# Side-chain edits in an antibody Fv directed at an XRE family regulator

The target is an XRE family transcriptional regulator from Burkholderiaceae.

Target sequence: MKKQQPASLFGRRLRTARRDEDIPQDKLGVQIGLDEHTASARISRYETGVHEPPFEIALKLAKVLRVPAAYFYCEDEDLAEIVLAWSRISNSERKRLRQLVATMLPEGLIK

Starting Fv, with VH and VL each numbered sequentially: VH: QITLKESGPTLVKPTQTLTLTCTFSGFLSLTSRLKFSWIRQPPGKALEWLASISWNDTTYYNPSLKSRLTVTKDTSKNQVVLTMTNMDPVDTATYYCARVRLSILAYWGQGTLVTVSS VL: DIQMTQSPSSLSTSVGDRVTITCRASQDIQDDLAWYQQKPGKAPKLLIYDATNLQSGVASRFSGSGSGTDFTFTISSLQPEDVATYFCQQTHALPKTFGQGTKLEIK

Backbone model:
């Protein structure tokens, strides 16, 4: 039988991003400013969906994990991959990507 | 799939510095963040994690060996390099590099046996 | 550090038998556990991740169960090619730590 997924989208995205960085829960919590003695438990509750973090905490998590904050809220798996790619490509590559997308769309949607 | 191959000396004298290179190749997904670990296994004994390096060159070391270990990565050459100082006969082991995916050692190199002897 | 205690240290059984190997963590690691197979002279091969998930390309006779501190690895029907040493590893915290291994042999 397959393991059940976390209850929330945020929790699943957080767990994936944290494990992609190979950072344990306690260290992640400390890096975003949580108390050392509660850090692991609080991150675990965010990942399992018991608690949803305030947006300020979500921004700190995104910064430490080096993902766009939008990633945590992106339900579409393909879009989530593109959102992650944005954070990992150079400014010149971002410019080319925006230009390509503009050729696919009616005039004026993306400047 | 990513492939990994360890290379370096197979015999090192006590007190010398060991340098091992892991060369990686293969398919990378659009969003892959390549993380690597070095692990060793003394003959007939358990695996021991040595170090990890992330895509942005952040490093983590086994605290028991931290002062002796350095890991670097050169993505232009597809290489991860382990340096271990002050080798001793107890450091005789097979040394592996592995690709870390979602905190899991998903893909391993074939390993290289390093013997530390006078 | 999280200590991983594996039992038994060795096991000899017959082709077709059910094999069970256990792994205990010194603290709660949720489902953050992997199982590896290592054949003589070869690198470890990932079989199970997140305690219960079968890695792609791994035979369905292998399975894992458990959470928290107690974990079980099972081969439902032992095959001759399954002769190997099996290790658990916690993926919860640094330093990464492994069980001492279980050497599996055929009678």
């Amino acid at each position: 039988m397959k393991k059940q997924q976390p209850a929330s989208l945020f929790g699943r995205r957080l767990r994936t991003a944290r494990r992609d960085e190979d950072i344990p829960q306690d260290k992640l919590g400390v890096q975003i400013g949580l108390d050392e003695h509660t850090a692991s438990a609080r991150i675990s509750r965010y990942e399992t969906g018991v608690h949803e973090p305030p947006f300020e905490i979500a921004l700190k998590l995104a910064k430490v994990l080096r993902v766009p904050a939008a990633y945590f809220y992106c339900e579409d798996e393909d879009l989530a991959e593109i959102v992650l790619a944005w954070s990992r490509i150079s400014n010149s590559e971002r410019k080319r990507l925006r230009q390509l997308v503009a050729t696919m769309l009616p005039e004026g949607l993306i400047k | 799939q990513i492939t990994l191959k360890e290379s370096g000396p197979t015999l090192v004298k006590p007190t010398q510095t060991l340098t091992l290179t892991c060369t990686f190749s293969g398919f990378l997904s659009l969003t892959s963040r390549l993380k690597f670990s070095w692990i060793r296994q003394p003959p007939g004994k358990a695996l021991e994690w040595l170090a990890s390096i992330s895509w942005n060159d952040t490093t983590y070391y086994n605290p028991s060996l931290k002062s002796r270990l350095t890991v670097t990565k050169d993505t232009s050459k597809n290489q991860v390099v382990l340096t271990m100082t002050n080798m001793d006969p107890v450091d005789t082991a097979t040394y592996y590099c592995a690709r870390v995916r979602l905190s899991i050692l998903a893909y391993w190199g074939q390993g290289t046996l390093v013997t530390v002897s006078s | 550090d999280i200590q991983m205690t594996q039992s038994p240290s060795s096991l000899s059984t017959s082709v077709g038998d059910r094999v069970t190997i256990t792994c205990r963590a010194s603290q709660d690691i949720q489902d953050d556990l992997a199982w590896y197979q290592q054949k003589p002279g070869k690198a470890p091969k990932l079989l199970i991740y997140d305690a219960t998930n079968l890695q792609s390309g791994v035979a369905s006779r292998f399975s894992g169960s458990g959470s928290g501190t107690d974990f079980t690895f099972t081969i439902s029907s032992l095959q001759p090619e399954d002769v190997a040493t099996y290790f658990c590893q916690q993926t919860h915290a640094l330093p990464k730590t492994f069980g001492q291994g279980t050497k599996l042999e055929i009678k």

All structures and binding effects described here are computed predictions, and none is an experimental measurement.

1. The edit VH Trp55 to Asn is expected to hurt relative to the starting design, which serves as the baseline. In CDR-H2, the tryptophan hydrogen-bonds to target Glu21 and rests against target Arg66. The mutant cannot be placed reliably, but asparagine may be too small to do both jobs.

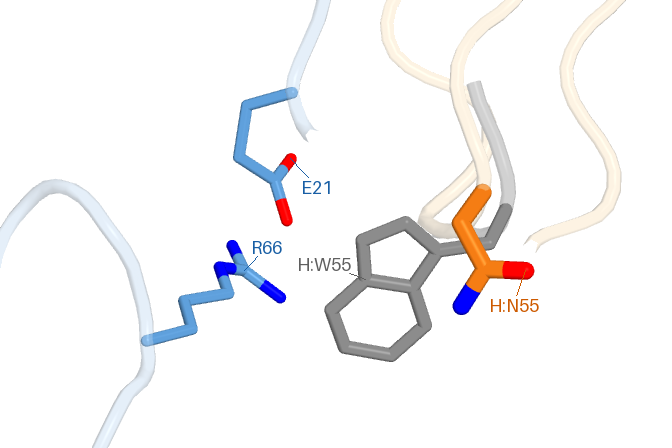
VH Trp55 to Asn, with the old side chain in gray, the new one in orange, and target Glu21 and Arg66 in blue. In every panel, a dashed line is a polar contact in that particular model; the discussion ignores those that don't recur across predictions.

2. With VH Thr31 to His, predicted affinity decreases. This CDR-H1 threonine lies against target Glu81, Leu84 and Ala85, and its backbone hydrogen-bonds to target Arg88. A bulkier imidazole ring may not fit there, although the mutant's position is too uncertain to confirm this.

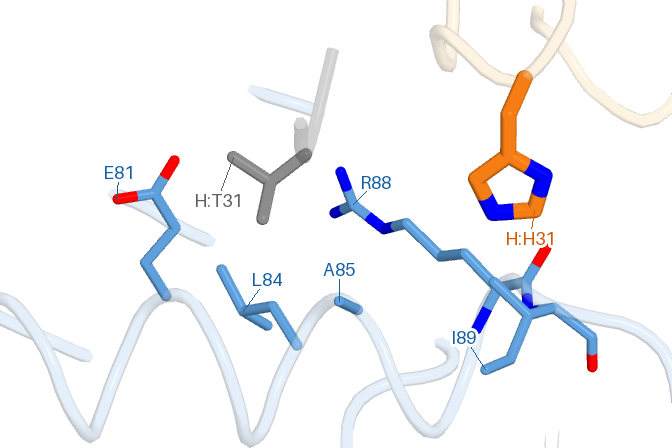
VH Thr31 to His, overlaid on the earlier pose, with target Glu81, Leu84, Ala85 and Arg88.

3. The mutant combining VH Trp55 to Glu and VH Ser103 to Arg ranks lower. In CDR-H3, the serine hydrogen-bonds to target Asp22 and the backbone of target Arg19. No dependable pose emerges. Arginine might crowd that site, and glutamate might repel target Glu21, but the effects cannot be separated.

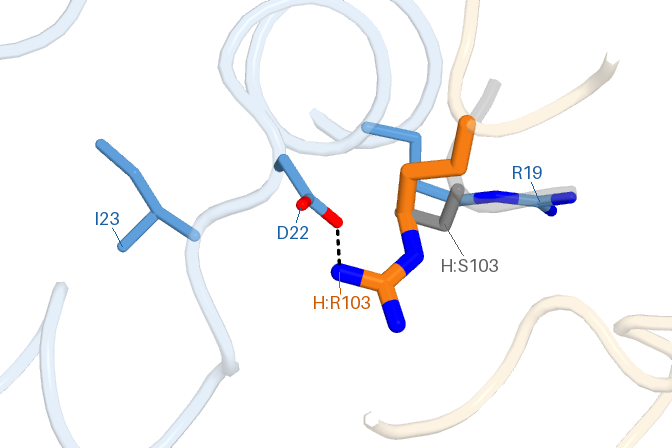
VH Ser103 to Arg beside target Arg19, Asp22 and Ile23.

4. VH Asn56 to His is expected to help, and this mutant becomes the baseline. The asparagine only grazes target Arg66, whereas histidine lies against it and hydrogen-bonds to target Glu21 and Arg88. A ring that can both donate and accept hydrogen bonds plausibly suits these mixed charges. The Fv also shifts: VH Arg33 trades its salt bridge with target Glu21 for one with Asp20, and VH Trp55 settles against target Arg88.

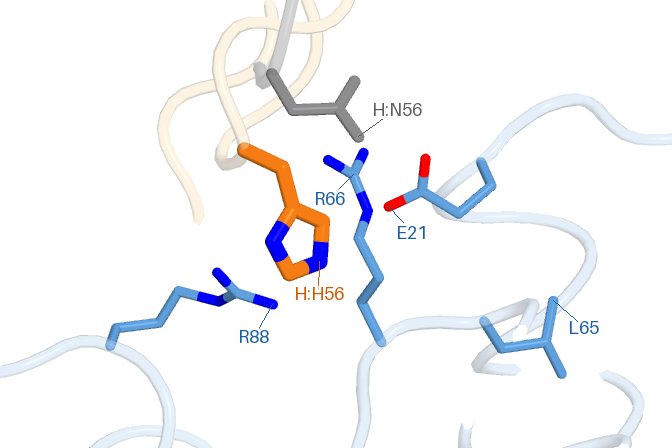
VH Asn56 to His among target Glu21, Arg66 and Arg88.

5. Pairing VH His56 to Leu with VL Lys96 to Ala is expected to give a much weaker binder. Leucine cannot form the histidine's hydrogen bonds, and alanine cannot keep the CDR-L3 salt bridge to target Asp22. Either loss could matter, and the mutant's placement is unresolved.

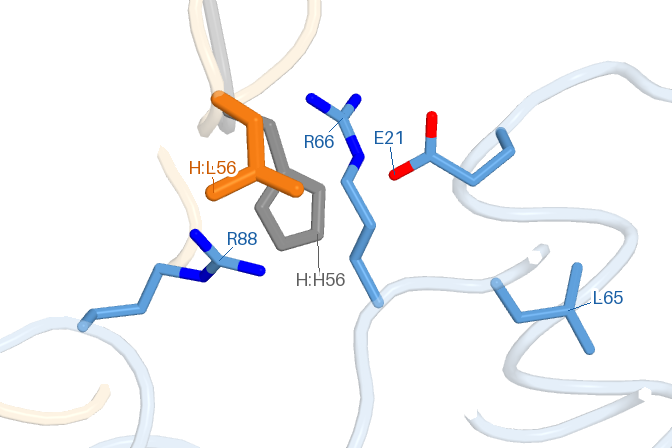
VH His56 to Leu, overlaid on the earlier pose, with target Glu21, Arg66 and Arg88.

6. After VH Trp55 to Gln, predicted affinity decreases sharply. In this baseline the indole covers target Leu84 and Arg88. The mutant has no trustworthy pose, which suggests that the present arrangement relies on a broad surface that glutamine lacks.

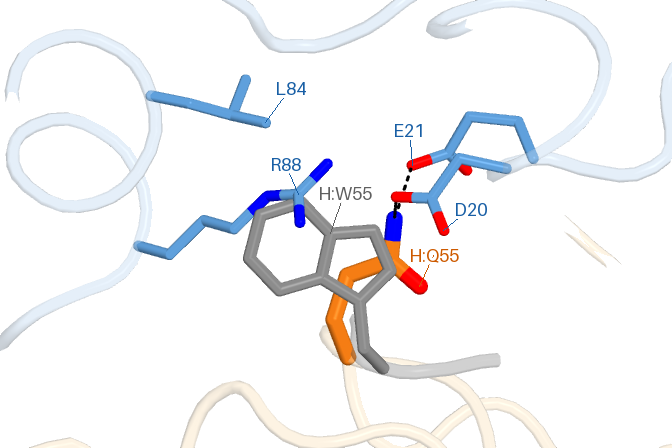
VH Trp55 to Gln near target Glu21, Leu84 and Arg88.

7. Together, VH Arg33 to Pro and VL Leu94 to Val are expected to hurt. The arginine forms salt bridges with target Asp20 and Glu81, while the leucine touches target Asp22. Proline removes the charge and valine shortens the reach, but without a credible pose or separate mutants, neither can be blamed.

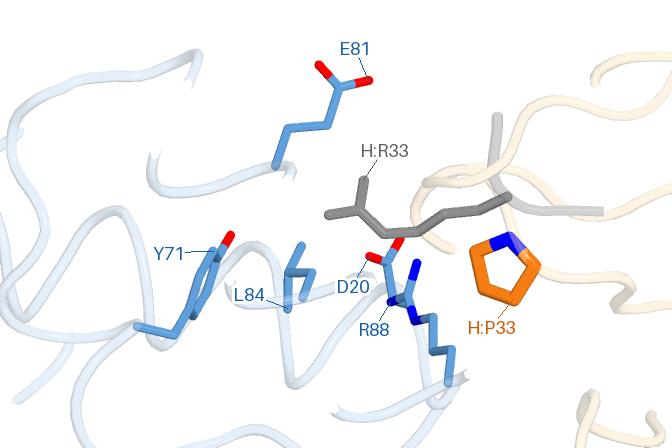
VH Arg33 to Pro near target Asp20, Glu81 and Leu84.

8. The mutant carrying VH Leu30 to Tyr, VH Arg33 to Tyr and VH Tyr60 to Asn ranks level with the baseline and is not kept. In a shifted pose, VH Tyr30 finds no stable partner, and VH Asn60 lacks the former hydrogen bonds to target Glu21. VH Tyr33 forfeits the salt bridges but meets target Ala85, Arg88 and Ile89, while VH Arg101 pairs with target Glu81. Gains and losses appear to cancel.

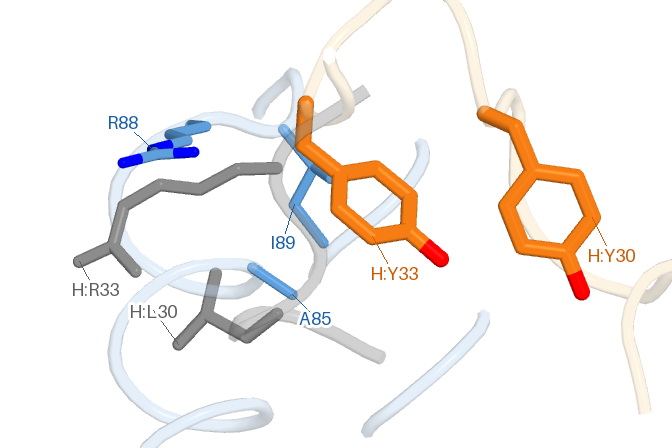
VH Arg33 to Tyr and VH Leu30 to Tyr near target Ala85, Arg88 and Ile89, with the old binder overlaid on the new pose.

9. With VH Arg33 to Pro and VH Lys35 to Ser, predicted affinity increases greatly, and both edits enter the baseline. Proline sits against target Asp20, and serine retains the lysine's hydrogen bond to that residue's backbone. Salt bridges to target Asp20, Asp22 and Glu81 disappear, but the Fv moves, adding hydrogen bonds from VH Ser54 to target Glu21 and from the VH His56 backbone to target Arg66. Shorter side chains may allow closer seating. Since the same proline appears in mutant 7, the gain probably depends on the serine or on the pair.

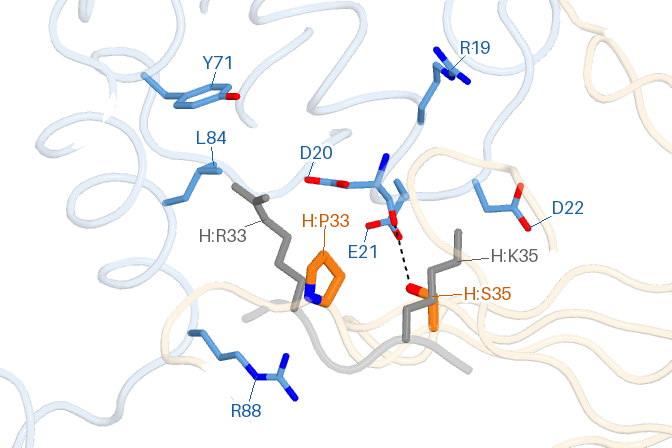
VH Arg33 to Pro and VH Lys35 to Ser beside target Asp20, Glu21 and Asp22.

10. VH Val100 to Ile leaves predicted affinity essentially unchanged, so valine stays. Both side chains contact target Asp22, and the extra carbon seems to be tolerated without adding anything.

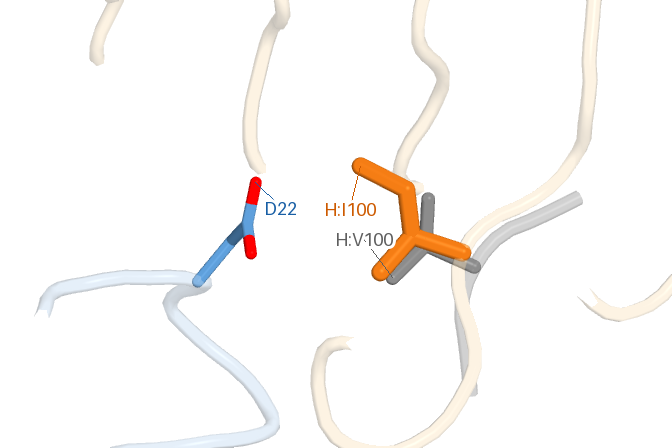
VH Val100 to Ile beside target Asp22.

11. The VH Leu102 to Pro mutant ranks far lower. Leucine lies across target Thr16 and Arg19 and hydrogen-bonds to the latter through its backbone. Proline keeps only the packing against that arginine, and its rigid ring may distort CDR-H3. Some contacts form elsewhere, but VH Ser54 loses its hold on target Glu21.

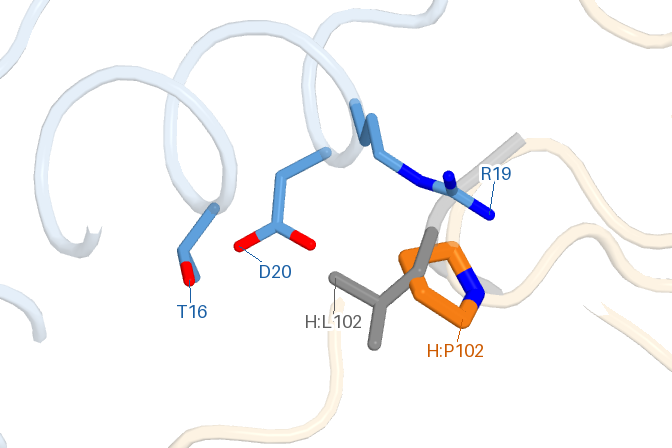
VH Leu102 to Pro with target Thr16, Arg19 and Asp20.

12. VL Ala51 to Val is expected to make little difference and is not adopted. Neither residue engages the target consistently from this CDR-L2 position. VL Asp31 loses its salt bridge to target Arg15, and VH His56 its backbone bond to target Arg66, at no evident cost.

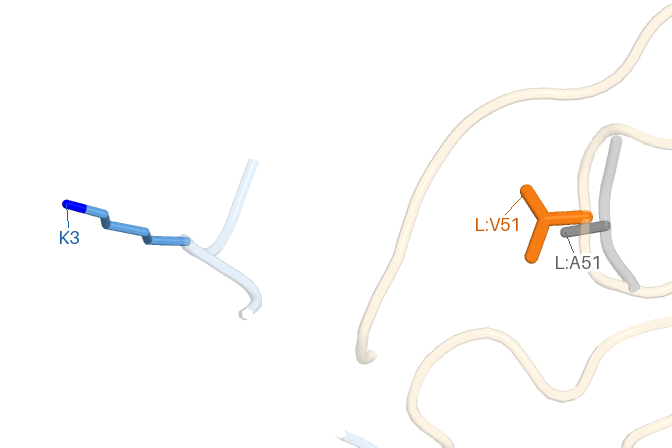
VL Ala51 to Val with target Lys3.

13. A mutant with VH Trp55 to Lys, VH Ser103 to Tyr and VL Gln30 to Thr is expected to be a far weaker binder. Its orientation is uncertain, and any of the edits could contribute. Lysine brings positive charge toward target Arg88, tyrosine may overfill the site at target Arg19 and Asp22, and threonine may not reach the glutamine's hydrogen-bond partners, target Gln25 and Ser44.

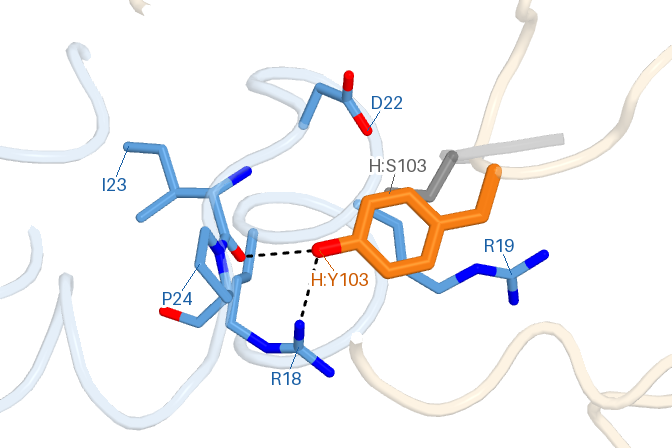
VH Ser103 to Tyr near target Arg19, Asp22 and Ile23.

14. A mutant with VH Trp55 to Gln, VL Gln30 to Glu and VL Thr52 to Asp is expected to be a stronger binder and becomes the baseline. VH Gln55 replaces packing against target Arg88 with hydrogen bonds to it and to target Glu21. VL Glu30 keeps the bond to target Ser44 but not Gln25. VL Asp52 forms a salt bridge with target Lys2, where threonine merely brushed target Lys3. The contrast with mutant 6 may mean that glutamine suits the reseated Fv, or that the VL edits compensate for it.

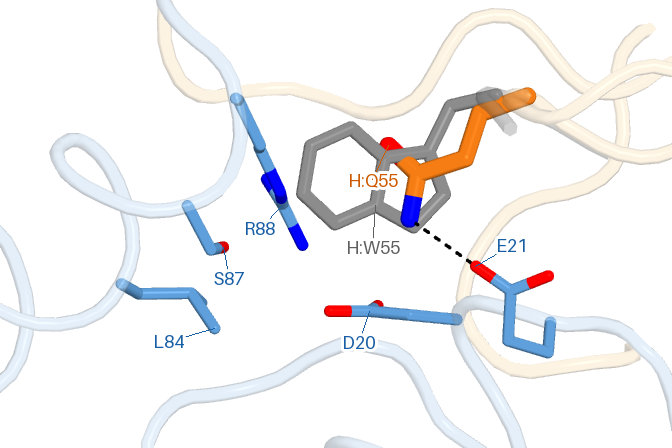
VH Trp55 to Gln among target Glu21, Leu84, Ser87 and Arg88.

15. Combining VH Ser35 to Glu, VH Val100 to Ile and VL Asp52 to Phe decreases predicted affinity steeply. Glutamate gives up the bond to the backbone of target Asp20 and brings like charge close to target Glu21, which loses hydrogen bonds to VH Ser54 and VH Tyr60. Phenylalanine abandons the salt bridge to target Lys2. These charge changes are likelier causes than the isoleucine, which is neutral alone in mutant 10.

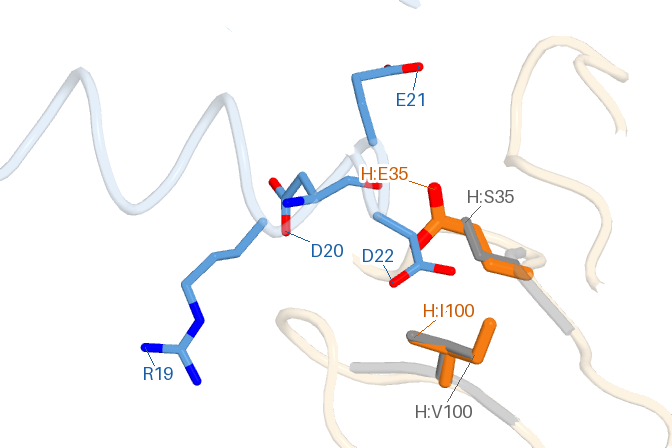
VH Ser35 to Glu and VH Val100 to Ile beside target Asp20, Glu21 and Asp22.

16. VH Pro33 to Trp with VL Glu30 to Trp ranks lower. VH Trp33 loses the contact with target Asp20 and finds no lasting replacement, while VH Thr31 loses its backbone bond to target Arg88. VL Trp30 exchanges a hydrogen bond for packing against target Ser44, Glu47 and Thr48, which apparently does not offset the losses.

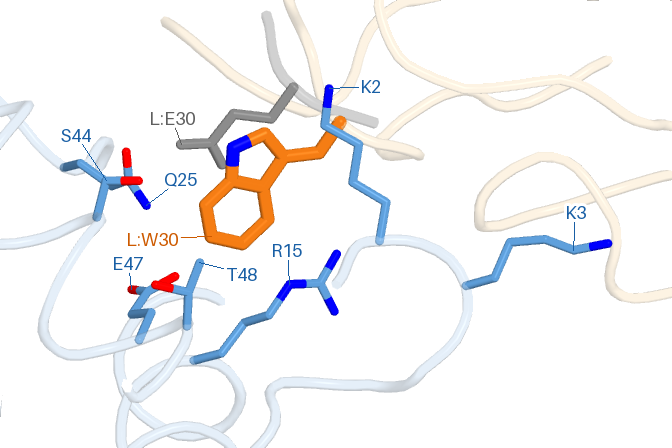
VL Glu30 to Trp near target Ser44, Glu47 and Thr48.

17. The edits VH Val100 to Ile and VH Ile104 to Val are jointly expected to hurt. Their own contacts do not explain this, since VH residue 100 still meets target Asp22 and VH residue 104 still only skims target Arg19. The effect may be indirect, as VH Tyr60 and VH Ser103 lose hydrogen bonds to target Glu21 and Asp22, respectively.

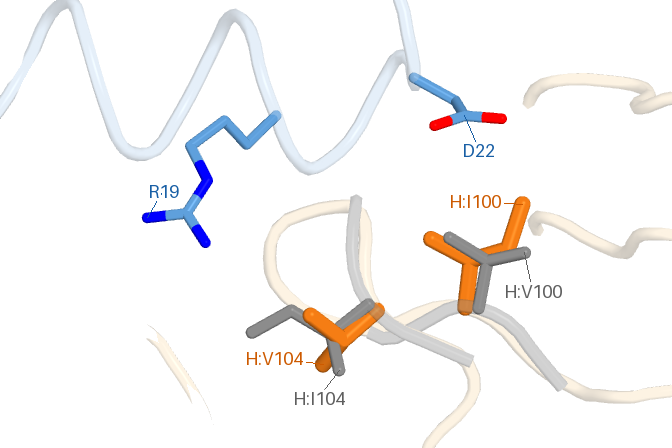
VH Val100 to Ile and VH Ile104 to Val with target Arg19 and Asp22.

The best design is mutant 14, which ranks far higher than the start and has an interface predicted with moderate confidence. It carries Arg33 to Pro, Lys35 to Ser, Trp55 to Gln and Asn56 to His in VH, and Gln30 to Glu and Thr52 to Asp in VL.

Final Fv: VH: QITLKESGPTLVKPTQTLTLTCTFSGFLSLTSPLSFSWIRQPPGKALEWLASISQHDTTYYNPSLKSRLTVTKDTSKNQVVLTMTNMDPVDTATYYCARVRLSILAYWGQGTLVTVSS VL: DIQMTQSPSSLSTSVGDRVTITCRASQDIEDDLAWYQQKPGKAPKLLIYDADNLQSGVASRFSGSGSGTDFTFTISSLQPEDVATYFCQQTHALPKTFGQGTKLEIK

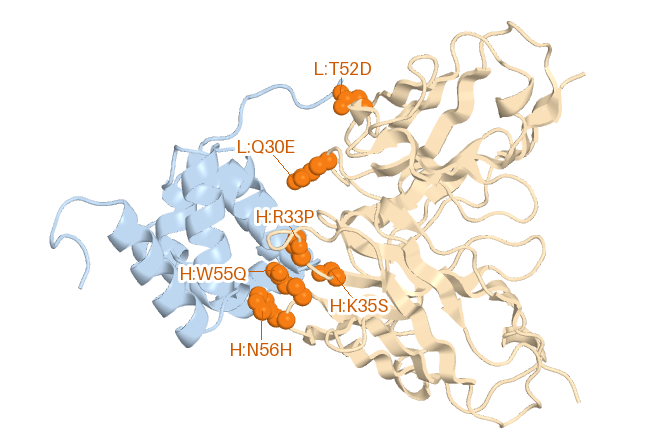
The final complex, with the target in pale blue, the Fv in pale orange and the side chains that differ from the start as orange spheres.

The predictions favor a binder that surrounds target Arg19 through Asp22 with hydrogen bonds and close packing. They prefer a compact pair, proline and serine, at VH 33 and 35, and histidine at VH 56, which joins VH Ser54 and VH Tyr60 around target Glu21. VH Leu102 and VH Ser103 hold target Arg19, while VH Thr31 bonds to target Arg88. The choice at VH 55 depends on context, with glutamine favored over tryptophan only alongside the other retained edits. VL supplies complementary charge: its Asp31, Asp32, Asp50 and Asp52 face target Arg15, Arg19 and Lys2, and its Lys96 pairs with target Asp22.

The predictions disfavor proline at VH 102 and histidine at VH 31. On the weaker evidence of combined edits, they also argue against bulk at VH 103, charge at VH 55, an acid at VH 35, and removing the salt bridges at VL 52 and 96.